The target is a DUF2795 domain-containing protein from Pseudonocardiaceae.

Target sequence: MADTSTAPVTVPEFCVHVENAFVVDRPRVADLLNAALASQARPAVFAALNRLPDRRFESLMEVLSELPDVSFGSEAP

Starting minibinder: SALDGYTVEFMLMIRFKSGSYRLFPGNPAEYASPAERLAVAEKALAAGKHRAQVVIEKKDDYDLELWVAIKPKPQ

Predicted starting complex, target first:
Amino acid sequence: MADTSTAPVTVPEFCVHVENAFVVDRPRVADLLNAALASQARPAVFAALNRLPDRRFESLMEVLSELPDVSFGSEAP
Amino acid sequence: SALDGYTVEFMLMIRFKSGSYRLFPGNPAEYASPAERLAVAEKALAAGKHRAQVVIEKKDDYDLELWVAIKPKPQ
């Protein structure tokens, strides 16, 4: 495990890796996974995506609504 | 208050024209009043949601958005 691979996924990190899926309309989990793969997301991002229901999503906010454990990360050290 | 029993967090996000998001590292309190921030959280909770966003500034190249997360307090 790398040091960054054990850190909790935050909303900004999740967005960076997943946002490109929304170039298509109403992406499904496979589209989100492909975006994360193309952006070389770390395993924790994939673990979060694997918790999603396999449905279409209207926006990144809707995806995050299914992932309450992905925090804003503003609680620093 | 309707938010009793919940933790409410705020964050600023930049949404570029491309659709990309970036964390805006400013303090939410400098960009939205306490009443504005609480109203967004209360509206989201009333709709059965635990996350929401609102555009607070529109610019030529991006929108500045207030993001809200509502979580039950730990037991």

However believable they look, all the structures and binding effects here are computed predictions, not measurements.

Problem. The binder's M11, on strand 1, rests against the target's V11, P12 and F72. What does trimming it with M11A do?

Solution. Affinity is expected to stay about level, so the starting design remains the running best. A11 touches only F72, which suggests that methionine's longer reach adds little.

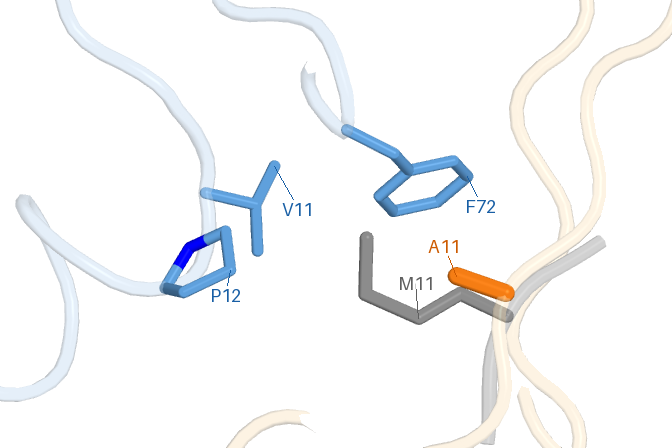
M11A beside target V11, P12 and F72, with the old side chain gray, the new one orange and target residues blue. Throughout, dashed lines are the polar contacts of just the one model drawn; the description keeps to bonds found in a majority of the models.

Problem. Binder E9 lies against target F72, while binder R51 touches M61 and L64 and hydrogen-bonds to the backbone of L64, L67 and V70. What if E9R and R51E reverse both charges?

Solution. The pair is expected to reduce affinity. No reliable bound structure emerges. Glutamate cannot donate arginine's hydrogen bonds, a plausible cause, though either swap could be responsible.

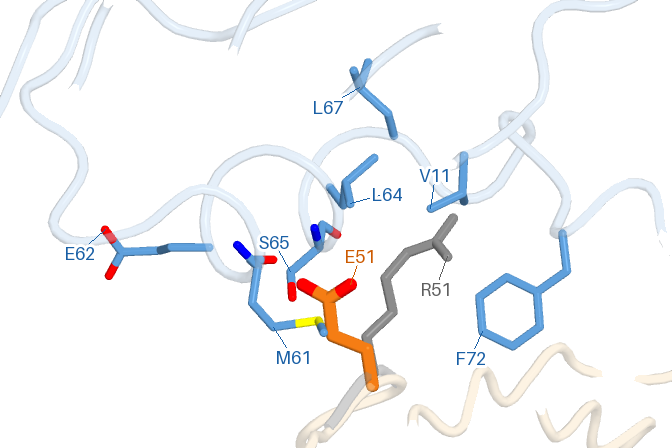
R51E, overlaid on the earlier pose, near target M61, L64 and L67.

Problem. On strand 2, binder Y21 contacts target L60 and makes a backbone hydrogen bond to E19. How does Y21R fare?

Solution. This swap is expected to reduce affinity, and the binder's placement becomes uncertain. Arginine could make the same backbone bond, so the likely loss is the aromatic ring against leucine.

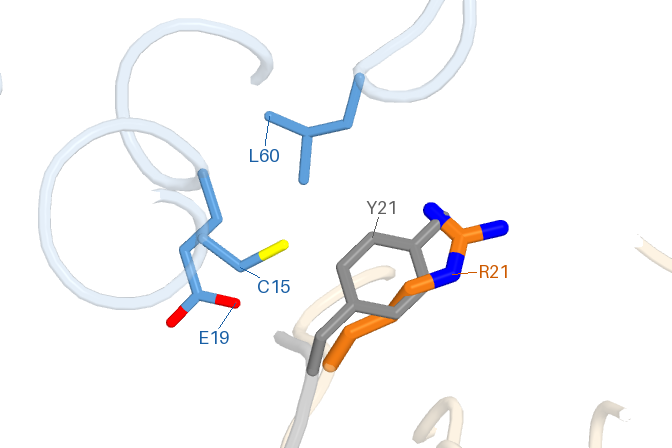
Y21R with target C15, E19 and L60.

Problem. Binder W67, on strand 4, sits among target V11, C15, M61 and L64, and binder Y21 meets L60 and E19. What comes of trying other rings, Y21H and W67Y?

Solution. Together they are expected to reduce affinity. The new contacts cannot be assigned with confidence. Both rings shrink and may cover the hydrophobic surface less well, but this candidate cannot separate their effects.

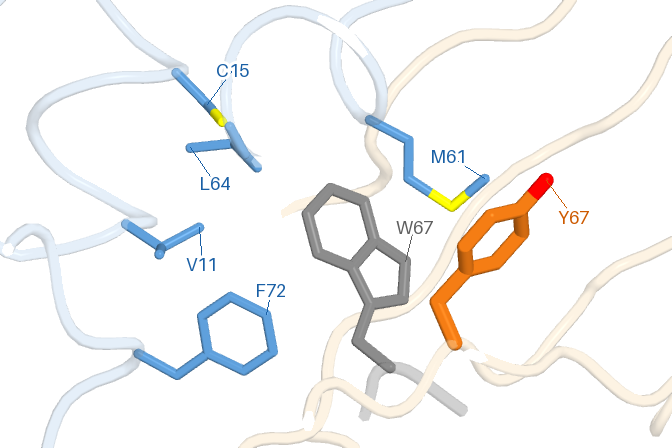
W67Y amid target V11, C15, M61, L64 and F72.

Problem. Return to binder M11, beside target V11, P12 and F72. What does a ring do here, with M11Y?

Solution. Tyrosine is expected to reduce affinity, leaving no dependable model of the complex. Since alanine is tolerated, a bulky, rigid ring probably crowds the site.

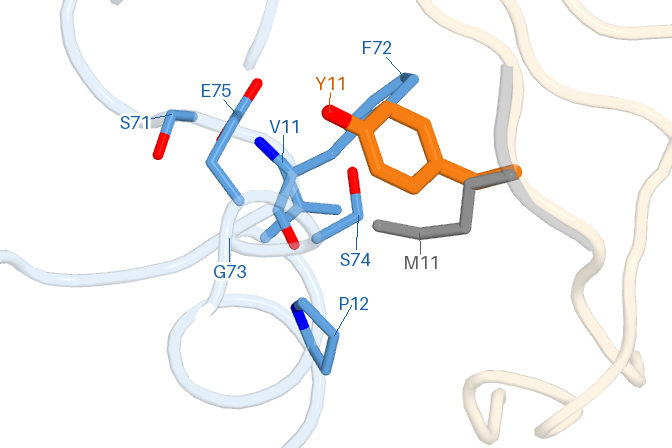
M11Y, overlaid on the earlier pose, near target V11, P12 and F72.

Problem. Binder R51 both touches the target's nonpolar M61 and L64 and bonds to its backbone. How does R51W compare?

Solution. The candidate is expected to reduce affinity, and how it docks is unclear. Tryptophan offers ample nonpolar surface, but probably cannot reach several backbone carbonyls as arginine's tip does.

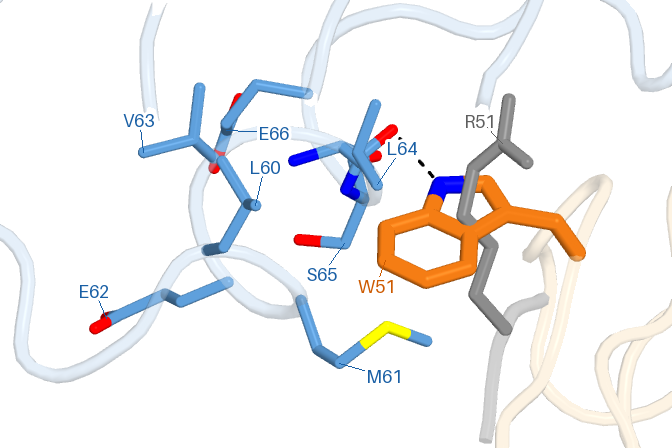
R51W beside target M61, L64 and S65.

Problem. Binder V68, on strand 4, only grazes target F72. What happens with V68D?

Solution. It is expected to reduce affinity sharply. No trustworthy complex results, and so faint a contact does not explain the loss. Side chains alternate along a strand, so V68 may face the binder's own core, where a charge would disturb the fold.

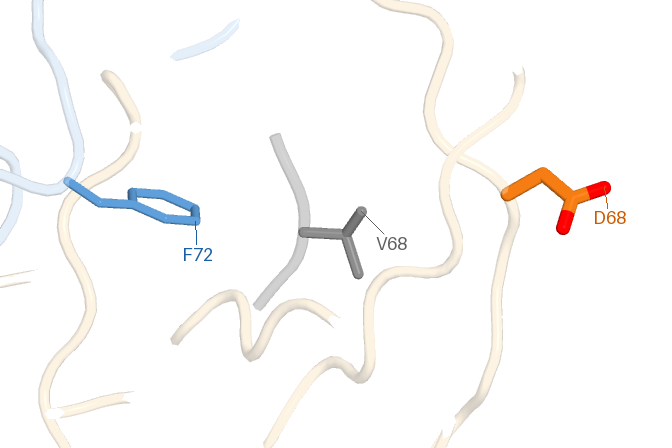
V68D, overlaid on the earlier pose, with target F72.

Problem. Now take W67Y alone, at the binder position facing target V11, C15, M61 and L64. What follows?

Solution. By itself, this swap is expected to reduce affinity greatly, with no settled binding arrangement. The broad indole likely fills this patch in a way the smaller, more polar phenol cannot. Why the loss is milder alongside Y21H is unexplained.

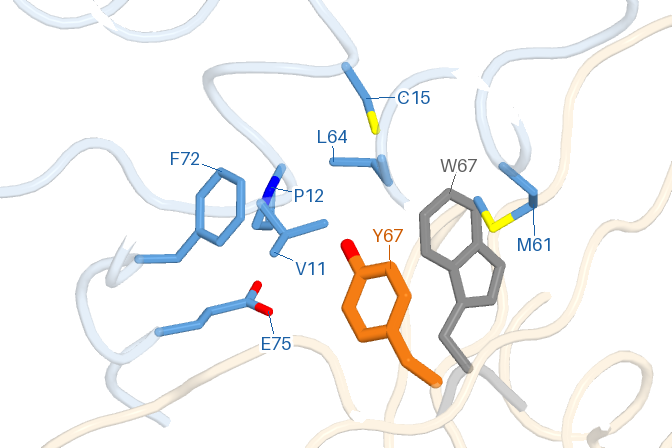
W67Y with target V11, C15, M61, L64 and F72.

Problem. Binder M11 and L23 both touch target P12, and M11 also meets V11 and F72. What if M11F and L23W make both aromatic?

Solution. The combination is expected to reduce affinity. Its interface is too uncertain to read. Crowding would agree with M11Y, although neither swap is tested alone.

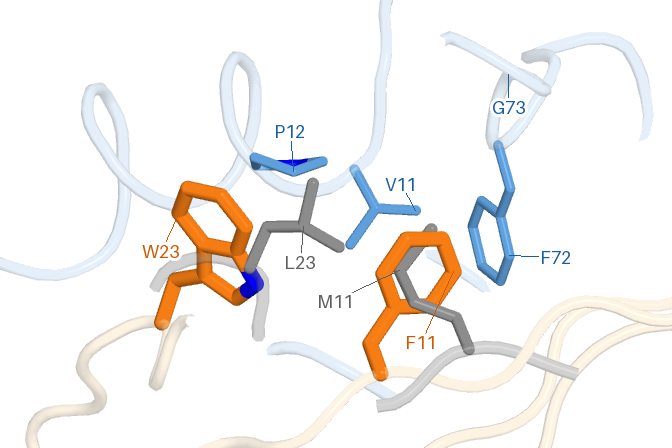
M11F and L23W near target V11, P12, F72 and G73.

Problem. Binder Q53, on strand 3, leans on target M61. What does Q53E do when paired with M11A, at the position beside target V11, P12 and F72?

Solution. Little change in affinity is expected, and neither swap is kept. A11 retains F72, E53 retains M61, and binder K71 gains a salt bridge to target D69, apparently without net benefit.

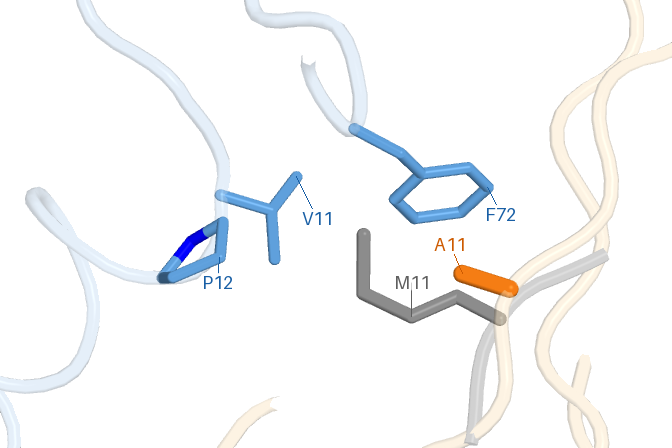
M11A with target V11, P12 and F72.

Problem. Binder R51 contacts target M61 and L64 and bonds to the backbone of L64, L67 and V70. What about R51K?

Solution. Affinity is expected to hold roughly steady, and the running best keeps arginine. K51 makes the same backbone bonds and lies against L64 and F72. Set beside the glutamate and tryptophan candidates, this suggests that a long, positive hydrogen-bond donor is what matters.

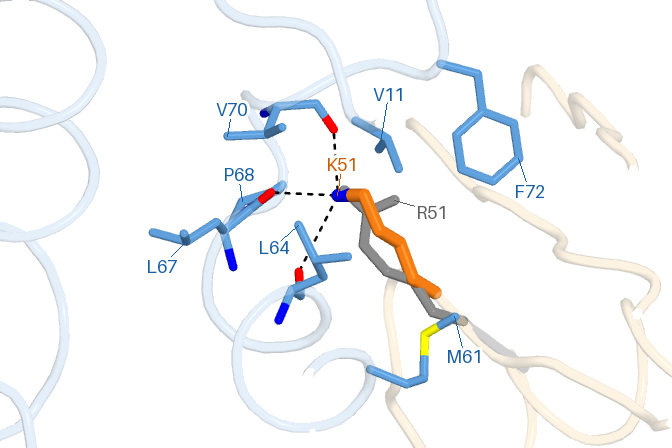
R51K with target L64, L67, V70 and F72.

Problem. On strand 2, binder S20 just brushes target E19. What does S20R bring?

Solution. This swap is expected to enhance affinity, and the candidate becomes the running best. R20 lies against E19. Greater reach and opposite charge probably help, although no salt bridge is modelled.

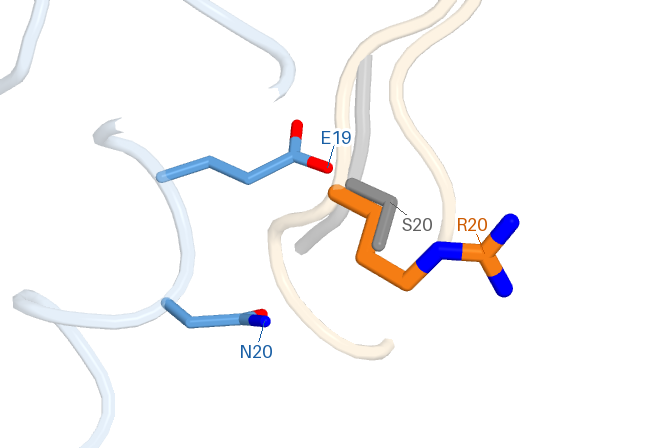
S20R beside target E19 and N20.

Problem. With S20R carried forward, binder M11 still contacts target V11, P12 and F72. How does M11R fare?

Solution. Arginine here is expected to reduce affinity. It keeps F72 and bonds to the target's G73 backbone, but gives up V11 and P12. Elsewhere, binder R20 bonds to target N20 and binder H50 meets P68, while binder W67 loses C15. The lost nonpolar packing may outweigh the gains; since alanine also forgoes V11 and P12, added bulk or charge likely matters too.

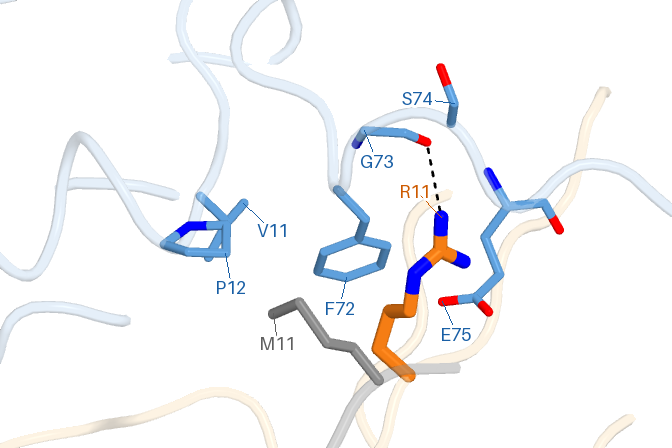
M11R near target V11, P12, F72 and G73.

Problem. Binder H50 sits in a loop and has no consistent contact with the target. What is the effect of H50N?

Solution. Asparagine is expected to enhance affinity, so H50N joins S20R in the running best. N50 settles against target S65 and hydrogen-bonds to both its side chain and its backbone. The compact amide seems to fit this small polar residue better than histidine's ring.

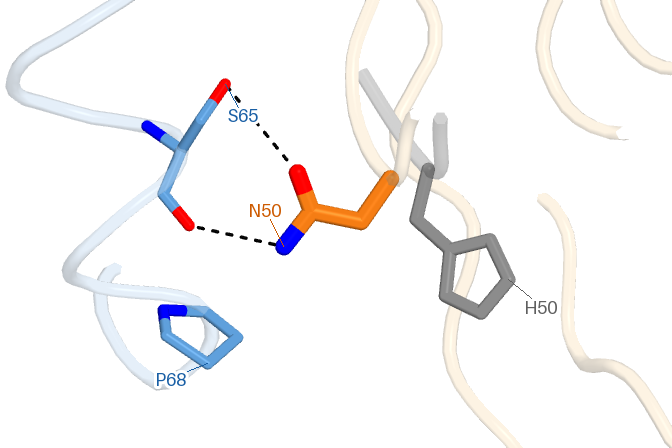
H50N with target S65 and P68.

Problem. In the running best, binder W67 touches target V11, C15, M61, L64 and F72. Where does W67H lead?

Solution. It is expected to reduce affinity by a wide margin. H67 holds only M61 and F72. Binder M13 picks up V11, Y21 shifts from L60 to M61, and R51 loses M61. As with tyrosine, a smaller, more polar ring appears to leave the patch underfilled.

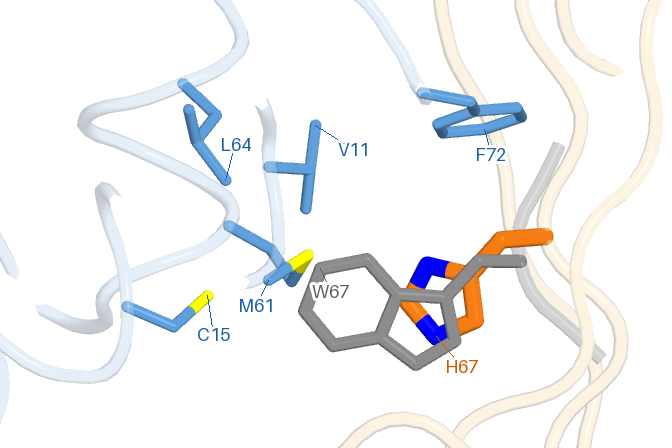
W67H amid target V11, C15, M61, L64 and F72.

Problem. Binder R22 touches target V16 and forms a salt bridge with E19, while binder K71 skims P68 and D69. What if R22I and K71F make both hydrophobic?

Solution. These swaps are expected to reduce affinity severely, and no convincing docked structure remains. Losing the salt bridge and removing positive charge near an acidic surface are plausible causes, but each swap's share is unknown.

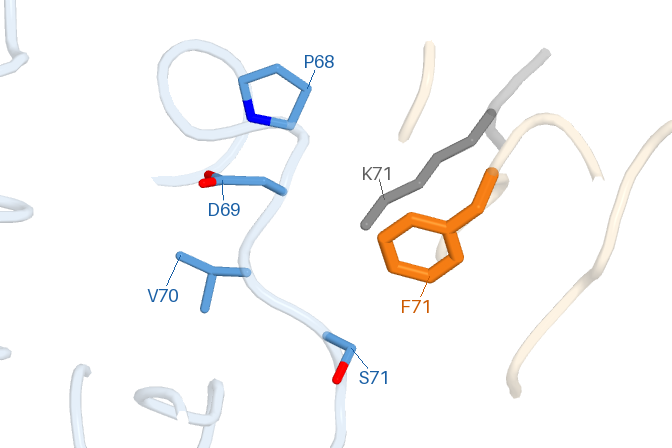
K71F near target P68, D69, V70 and S71.

Problem. Binder V68 has only glancing contact with target F72. How does a positive charge, V68R, do there?

Solution. Like aspartate, arginine is expected to reduce affinity steeply, leaving the binding geometry unresolved. Large losses with either charge support the inference that this position must be nonpolar for the binder's fold.

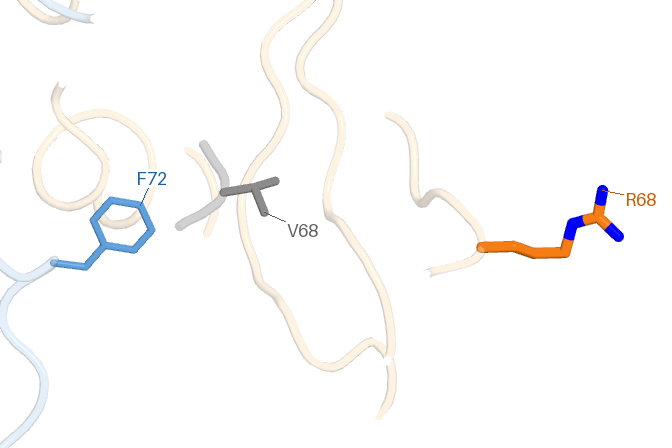
V68R, overlaid on the earlier pose, with target F72.

Problem. Binder T7, on strand 1, makes no lasting target contact, and binder L23, on strand 2, rests on target P12. What do T7D and L23R do together?

Solution. The pair is expected to enhance affinity, and both enter the running best. R23 keeps P12 and hydrogen-bonds to the backbone of target F72, G73 and S74, while D7 still has no regular partner. Those bonds are the likeliest explanation, but no candidate isolates either swap.

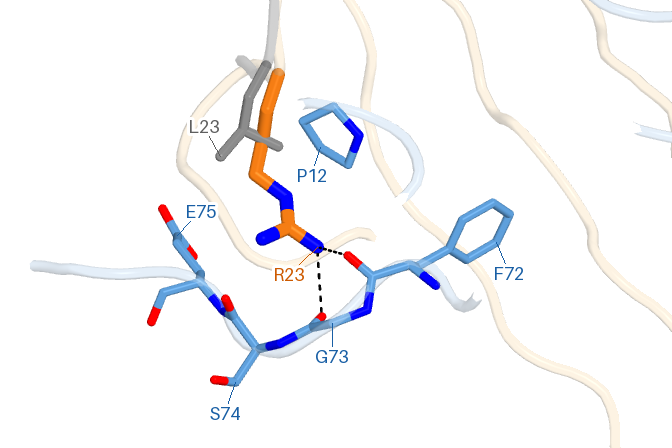
L23R with target P12, F72, G73 and S74.

The overall best design carries T7D, S20R, L23R and H50N. Its interface is modelled with confidence, and together the swaps are expected to enhance affinity greatly over the start.

Final sequence: SALDGYDVEFMLMIRFKSGRYRRFPGNPAEYASPAERLAVAEKALAAGKNRAQVVIEKKDDYDLELWVAIKPKPQ

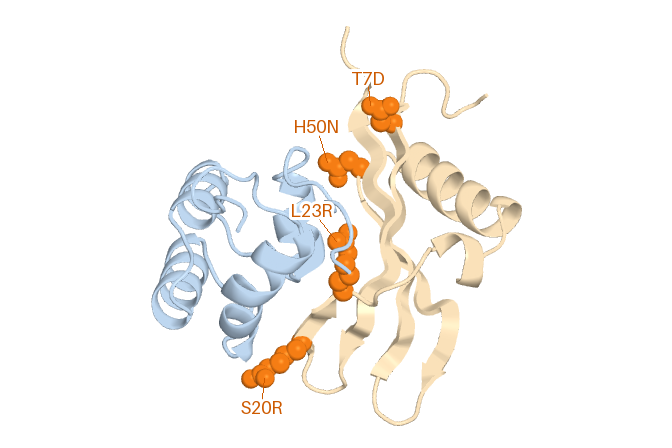
The final complex, with the target pale blue, the binder pale orange and side chains changed from the start as orange spheres.

What, then, does this target want? The predictions favor a large hydrophobic anchor, binder W67, against target V11, C15, M61, L64 and F72, with aromatic Y21 covering C15 and L60. At binder position 11, methionine or alanine serves.

Around that center, they favor long, positive side chains that bond to the target's backbone: arginine or lysine at binder position 51 for L64, L67 and V70, and probably arginine at 23 for F72 through S74. Binder R20 and R22 meet target E19, K71 pairs with target D69, and a small amide at 50 suits target S65.

They argue against smaller rings at binder position 67, rings or arginine at 11, arginine at 21, losing the positive donor at 51, making 22 and 71 hydrophobic together, and either charge at 68.